# Tuning a minibinder against a YokE-like PH domain

A tryptophan in a loop was the most distinctive residue of this site on the YokE-like PH domain-containing protein from Rothia. The rest of the site included strands with hydrophobic patches and several arginines. Structures and binding effects here were all predicted by computation, and none was measured.

Target sequence, possibly one domain of the protein: MTPEEFQNHLLEQNIHQKLNKSPQYAARKLTQLLLEDRPLTIERTEVAYTLCEGDAIGAMMFGPQKVCLYLLRRDLVFCLMDYREIVSTQIKTTFWSRHRYLEVMLSDGRTLQIPSLYMQGTIEPVQYELNRRVMGAKAFRKVPAFF

Starting 94-residue minibinder: MEEEFTEEEIEFARRIYEAVKKVDLKKTRRFEIGDFIIHLLDDGDDPDDPLVFINIYSKKSKRFAGSLLLHPVSEFPYFLRENAKQLRGILRQR

Here is the predicted structure of the unmutated complex.
Amino acid sequence: MTPEEFQNHLLEQNIHQKLNKSPQYAARKLTQLLLEDRPLTIERTEVAYTLCEGDAIGAMMFGPQKVCLYLLRRDLVFCLMDYREIVSTQIKTTFWSRHRYLEVMLSDGRTLQIPSLYMQGTIEPVQYELNRRVMGAKAFRKVPAFF
Amino acid sequence: MEEEFTEEEIEFARRIYEAVKKVDLKKTRRFEIGDFIIHLLDDGDDPDDPLVFINIYSKKSKRFAGSLLLHPVSEFPYFLRENAKQLRGILRQR
């Protein structure tokens, strides 16, 4: 996407998020941060979902081969994952709380866990998009390139 | 059923548990333990049901090594058991 396309895309994906601040401000600020820090990530992004809560600004950004978690508060939480490394995704609730979170399990035993607080209204769409791309990567891997 | 943990797994888990229990999340969300950089996320400012997400990065590679969950009211044995698989995965990423 172009930077303008990316900013507009975030607005379209975030219309239902519960933000303390304007969705327009969040989309603009994130686009500016990524242009400074990760310009190629914007270019390669096909779908993105804003991750926002309080003063935190971020997104889950889906490219053709990889998904990127970018979440900034005081420090950057950054994770780049190839769809071929992802074994499963699950929306979980802990035994002791009503908190939901997205769990992403990798083939080497790593696990990413993202609180639903940052994904209010988008945790299910985010999981669906991720699962769709993971399944697509597995299907391509099993179909040899024969003609 | 009883799980066996190595001394290294227990010590690493205990250091994180104790550090996160002491931290003021309004002041500090990043610190270092051994070969790892620790970044904290929380479930906002909800005092009735606080949950801490612990994202761990290798100092050498700068790569994400894994994440852990901590309820502030949890005792250490529950923290260790809840995060056993993740701890093993993280320690492989040194």

Each variant carried one edit to the binder and was compared with the parent sequence, meaning the best design up to that point.

## Q93E

Next to the parent sequence, the Q93E variant was predicted to bind worse. Binder Q93, in the second helix, had rested against target R110. Glutamate might seem a natural partner for arginine, but the variant gave no reliable complex to inspect. The nearby target D108 may have made a negative charge unwelcome. Glutamine stayed.

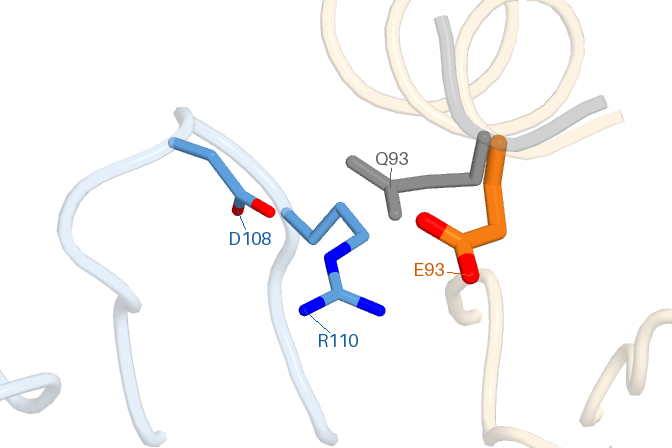
Q93E beside target D108 and R110, with the old side chain gray, the new one orange and target residues blue, as in all the close-ups. Throughout, dashed lines are the polar contacts of just the one model drawn; a bond that most other predictions lack is treated as absent in the text.

## D42N

With D42N, the binder was expected to bind about as before. The loop aspartate had formed a salt bridge with target R73 and a backbone hydrogen bond to target Y118. Neutral asparagine only grazed them, and binder Y57 lost its packing on target F78. The salt bridge apparently contributed little overall, and the edit was not kept.

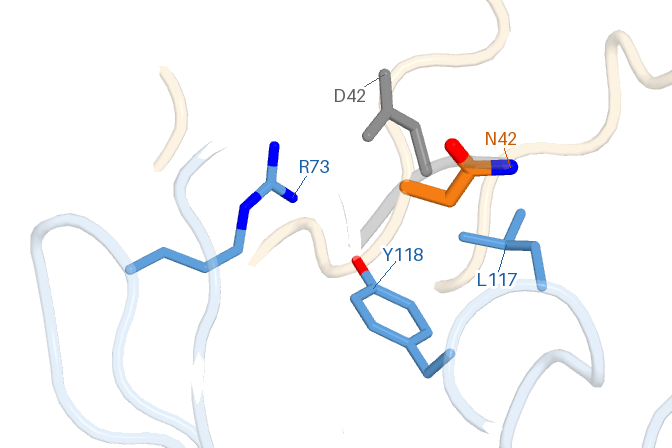
D42N with target R73, L117 and Y118.

## F64Y

The F64Y variant was predicted to bind less tightly than the parent sequence. Binder F64, in a loop, had nestled against target C79, T111 and L112 while its backbone hydrogen-bonded to R110. With tyrosine, no dependable binding mode emerged. This largely nonpolar patch may have had no room or partner for a hydroxyl, and phenylalanine remained.

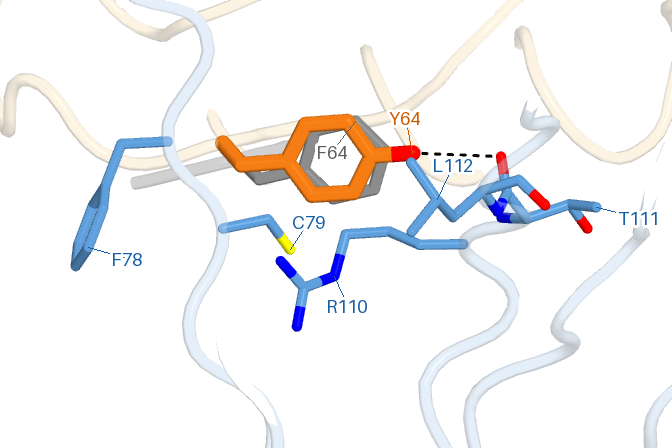
F64Y with target F78, C79, R110, T111 and L112.

## L69H

Under L69H, the modelled interaction was strongly favored. Leucine on the binder's fourth strand had lain against target Y101 and Q113. Histidine instead packed on target T94 and hydrogen-bonded to Q113. A ring that can both pack and hydrogen-bond plausibly suited these polar neighbors better.

Other contacts shifted too. Binder L41 reached target R73, while binder R29 and D45 moved near like charges, target R74 and E53 respectively. Binder Y57 lost its packing on target F78, and the side chains of binder S67 and R92 lost hydrogen bonds to the target backbone. The gain therefore could not be pinned on the new bond alone. L69H became part of the parent sequence.

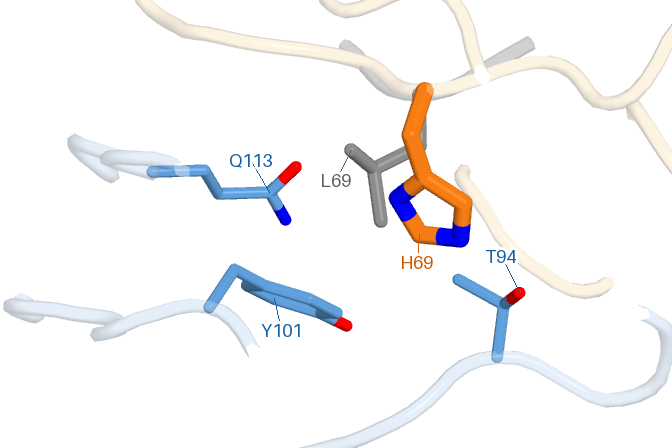
L69H with target T94, Y101 and Q113.

## S74A

Compared with the parent sequence, S74A was predicted to bind equally well. Serine in this binder loop had leaned on the target's loop tryptophan, W96, and alanine did the same. The hydroxyl seemed unnecessary, but removing it brought no advantage, so serine stayed.

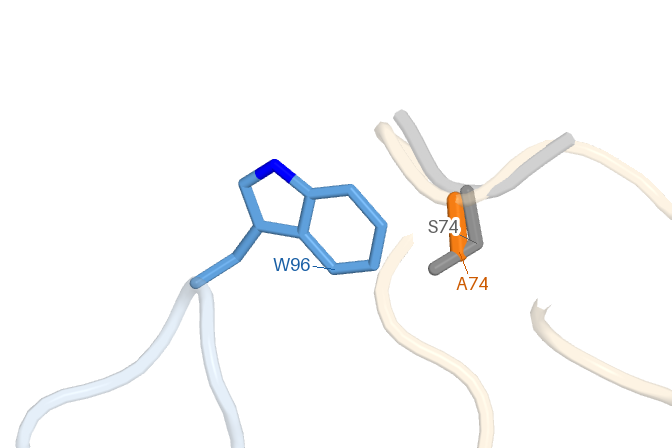
S74A beside target W96.

## A65L

With A65L, the binder was expected to bind far less readily. Alanine on the fourth strand had hardly touched target R110, and leucine only skimmed R110 and T111. Binder R63 even gained a salt bridge to target D108, so the contacts did not explain the drop. Extra bulk may have disturbed the binder locally. The edit was discarded.

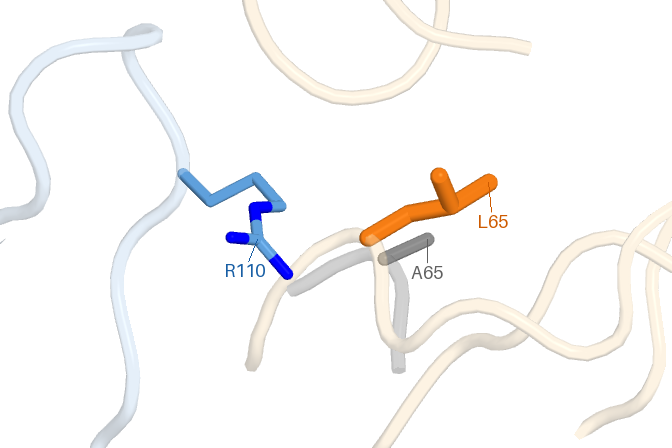
A65L beside target R110.

## F64D

The F64D variant was predicted to bind much less tightly, and it could not be placed on the target with confidence. Aspartate removed the ring that had covered target C79, T111 and L112 and substituted a charge. Together with F64Y, this suggested that the patch preferred a fully nonpolar side chain. F64 was retained.

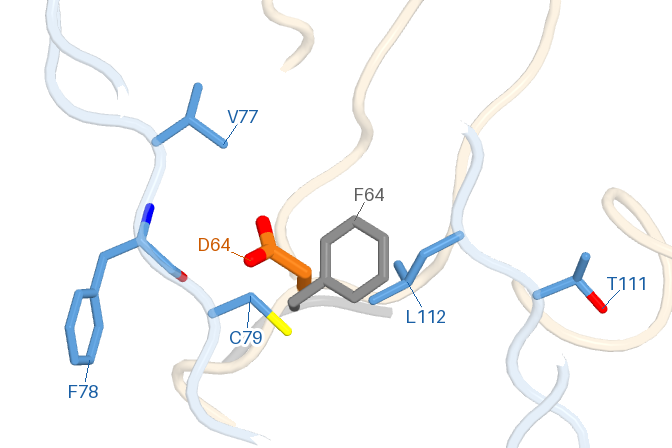
F64D with target V77, F78, C79, T111 and L112.

## S67R

Under S67R, the computed interaction was strongly disfavored. Binder S67, on the fourth strand, had paired backbone to backbone with target T111, packed on L112 and Q113, and hydrogen-bonded to the Q113 backbone. The arginine variant yielded no trustworthy complex. Such a long side chain probably could not fit where the strands met so closely, and serine stayed.

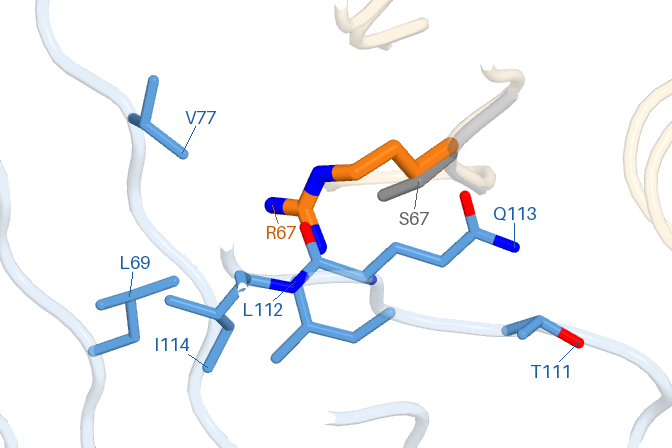
S67R laid onto the earlier design's pose, with target V77, T111, L112, Q113 and I114.

## H71E

Next to the parent sequence, H71E was predicted to bind better. Histidine in this binder loop had simply rested on target W96. Glutamate packed along target T94, F95 and W96, and hydrogen-bonded to the backbone of F95, W96 and S97 as well as the S97 side chain. A carboxylate is well suited to a loop offering backbone NH groups and a hydroxyl, which likely explained the gain.

Elsewhere, binder D43 and L51 gained packing on target L117 and H99 respectively. Binder D45 moved away from target E53, and binder D49 let go of target S97. H71E joined L69H in the parent sequence.

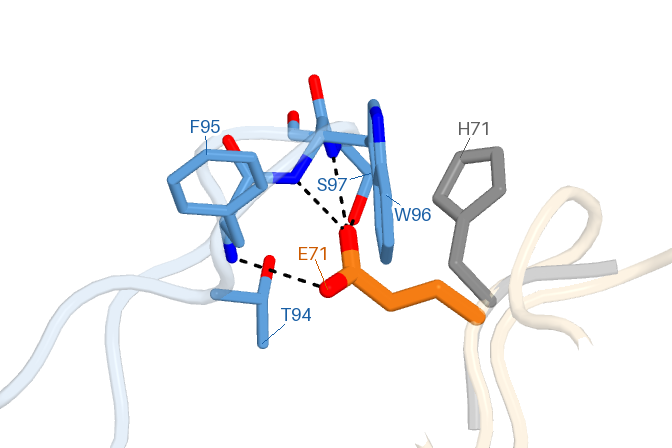
H71E with target T94, F95, W96 and S97.

## L51Y

With L51Y, the binder was expected to bind less readily. The loop leucine had touched both target T94 and H99. Tyrosine packed on H99 and hydrogen-bonded to it but left T94, while binder D43 lost its packing on target H99 and L117. The new bond apparently did not repay the lost fit, so leucine remained.

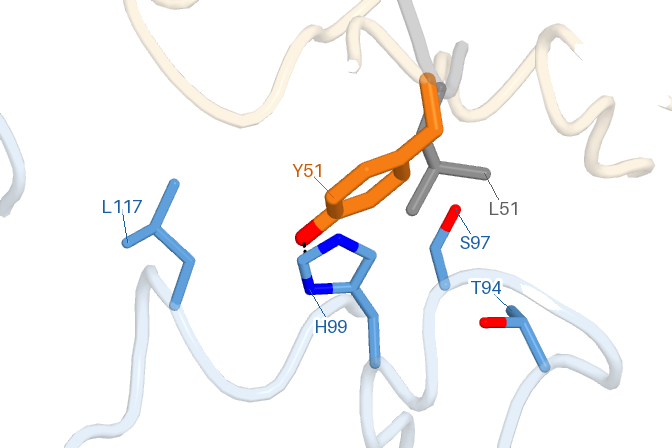
L51Y with target T94, S97, H99 and L117.

## S74T

The S74T variant was predicted to bind about as tightly as the parent sequence. Threonine made only slight contact with target W96, where serine had packed. Binder D43 also lost its hold on target H99, and binder E71 its packing on target F95. As with alanine, the position seemed tolerant of a small substitution. The edit was not adopted.

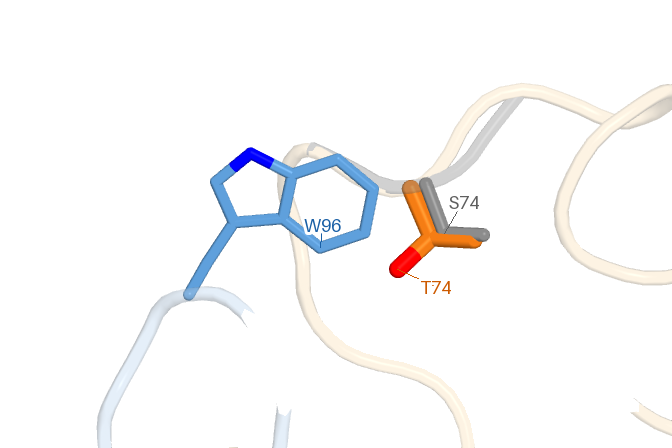
S74T beside target W96.

## K26Y

Under K26Y, the modelled interaction was essentially unaffected. Lysine in this binder loop had by now only brushed target R74. The tyrosine residue hydrogen-bonded to R74 through its backbone, and binder Y57 regained packing on target F78. A backbone bond needs no particular side chain, so the ring appeared to add little. Lysine stayed.

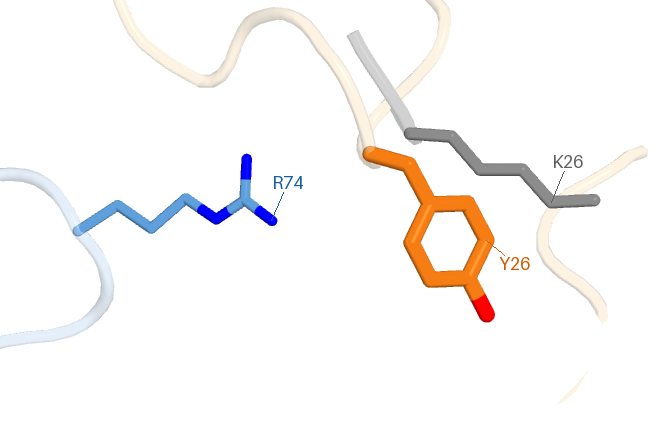
K26Y beside target R74.

## R29L

Compared with the parent sequence, R29L was predicted to bind equally well. The binder's loop arginine had sat near target R73 and R74, packing on R74 despite their like charges. Leucine packed on both. Binder Y57 regained contact with target F78, while binder D43 lost target L117. Any repulsion had presumably been mild, perhaps screened by water, and the edit was not kept.

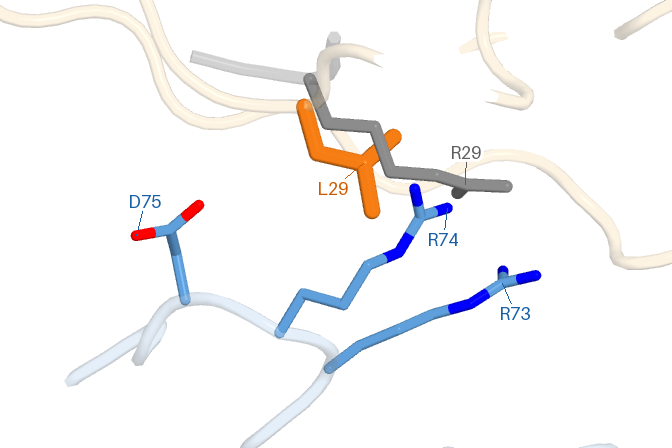
R29L with target R73, R74 and D75.

## L41Y

With L41Y, the binder was expected to bind far less readily. Leucine on its second strand had fitted against target L71 and Y118. Tyrosine kept Y118 but traded L71 for V77 and P115. Binder R30 and N55 lost their packing on target D75 and V77 respectively, and binder R29 moved away from target R73. The larger ring may have pushed neighboring contacts apart. Leucine remained.

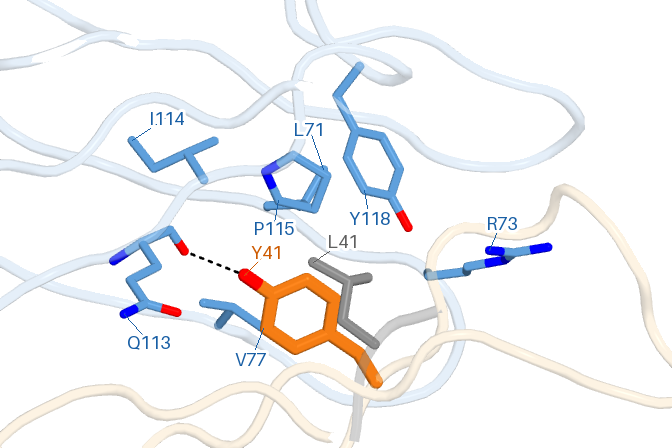
L41Y with target L71, R73, V77, P115 and Y118.

## D43K

The D43K variant was predicted to bind about as tightly as the parent sequence. The loop aspartate had hydrogen-bonded to target H99 and packed on H99 and L117. Lysine kept only the H99 packing, while binder Q93 gained a hydrogen bond to the backbone of target D108. Charge seemed to matter little here, and aspartate stayed.

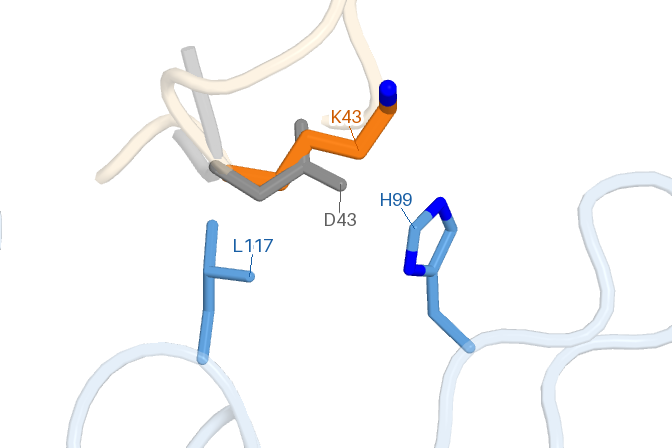
D43K with target H99 and L117.

## G66P

Under G66P, the computed interaction was strongly disfavored, and no convincing bound arrangement emerged. Glycine on the binder's fourth strand had scarcely touched target T111, but it directly preceded the strand-pairing S67. Proline lacks a backbone NH and restricts backbone angles, so it probably distorted that strand. Glycine was retained.

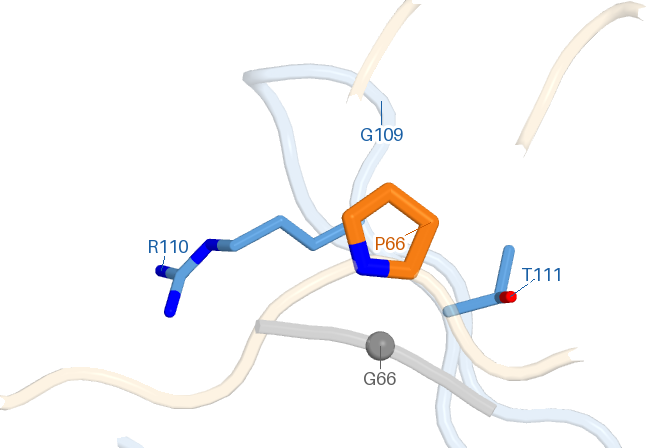
G66P with target G109, R110 and T111.

## L41F

Next to the parent sequence, L41F was predicted to bind far worse. Phenylalanine kept leucine's contacts with target L71 and Y118 and added R73 and V77. However, binder R30 lost its packing on target D75, binder H39 its hydrogen bond to the target L76 backbone, and binder D43 its packing on target H99. New contacts from binder K85, Q86 and Q93 in the second helix evidently did not compensate. Since both aromatic replacements fared poorly, ring size was a likelier cause than tyrosine's hydroxyl. Leucine stayed.

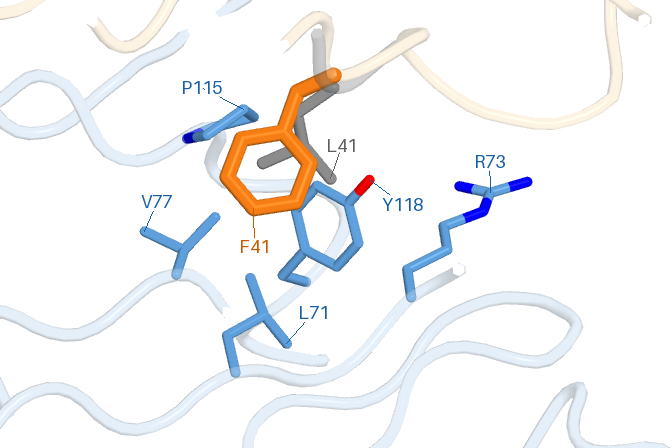
L41F with target L71, R73, V77, P115 and Y118.

## The resulting design

The best design carried L69H and H71E. It was predicted to bind far better than the starting minibinder, with a confidently modelled interface.

Final sequence: MEEEFTEEEIEFARRIYEAVKKVDLKKTRRFEIGDFIIHLLDDGDDPDDPLVFINIYSKKSKRFAGSLHLEPVSEFPYFLRENAKQLRGILRQR

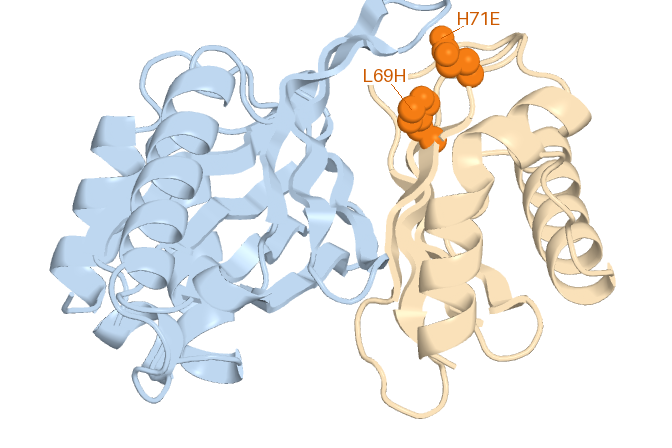
The whole final complex, with the target pale blue, the binder pale orange and the side chains that differ from the start as orange spheres.

## What this target wants from a binder

The predictions favored polar side chains matched to specific partners near the target's tryptophan loop. Histidine at binder position 69 packed on target T94 and Y101 and hydrogen-bonded to Q113, while glutamate at 71 engaged the backbone of target F95 through S97.

They also favored closely fitting nonpolar residues: binder F64 against target C79, T111 and L112, binder L41 against target L71 and Y118, and binder L51 against target T94 and H99. The small binder residues A65, G66 and S67 were best left alone, with S67 pairing with the target strand at T111.

The changes to avoid, according to the predictions, were aromatic rings at binder 41, tyrosine at 51, a hydroxyl or negative charge at 64, bulk at 65 or 67, proline at 66 and glutamate at 93. Binder positions 26, 29, 42, 43 and 74 tolerated the edits tried without a clear gain. Near the target's arginines, fit appeared to matter more than simple charge matching.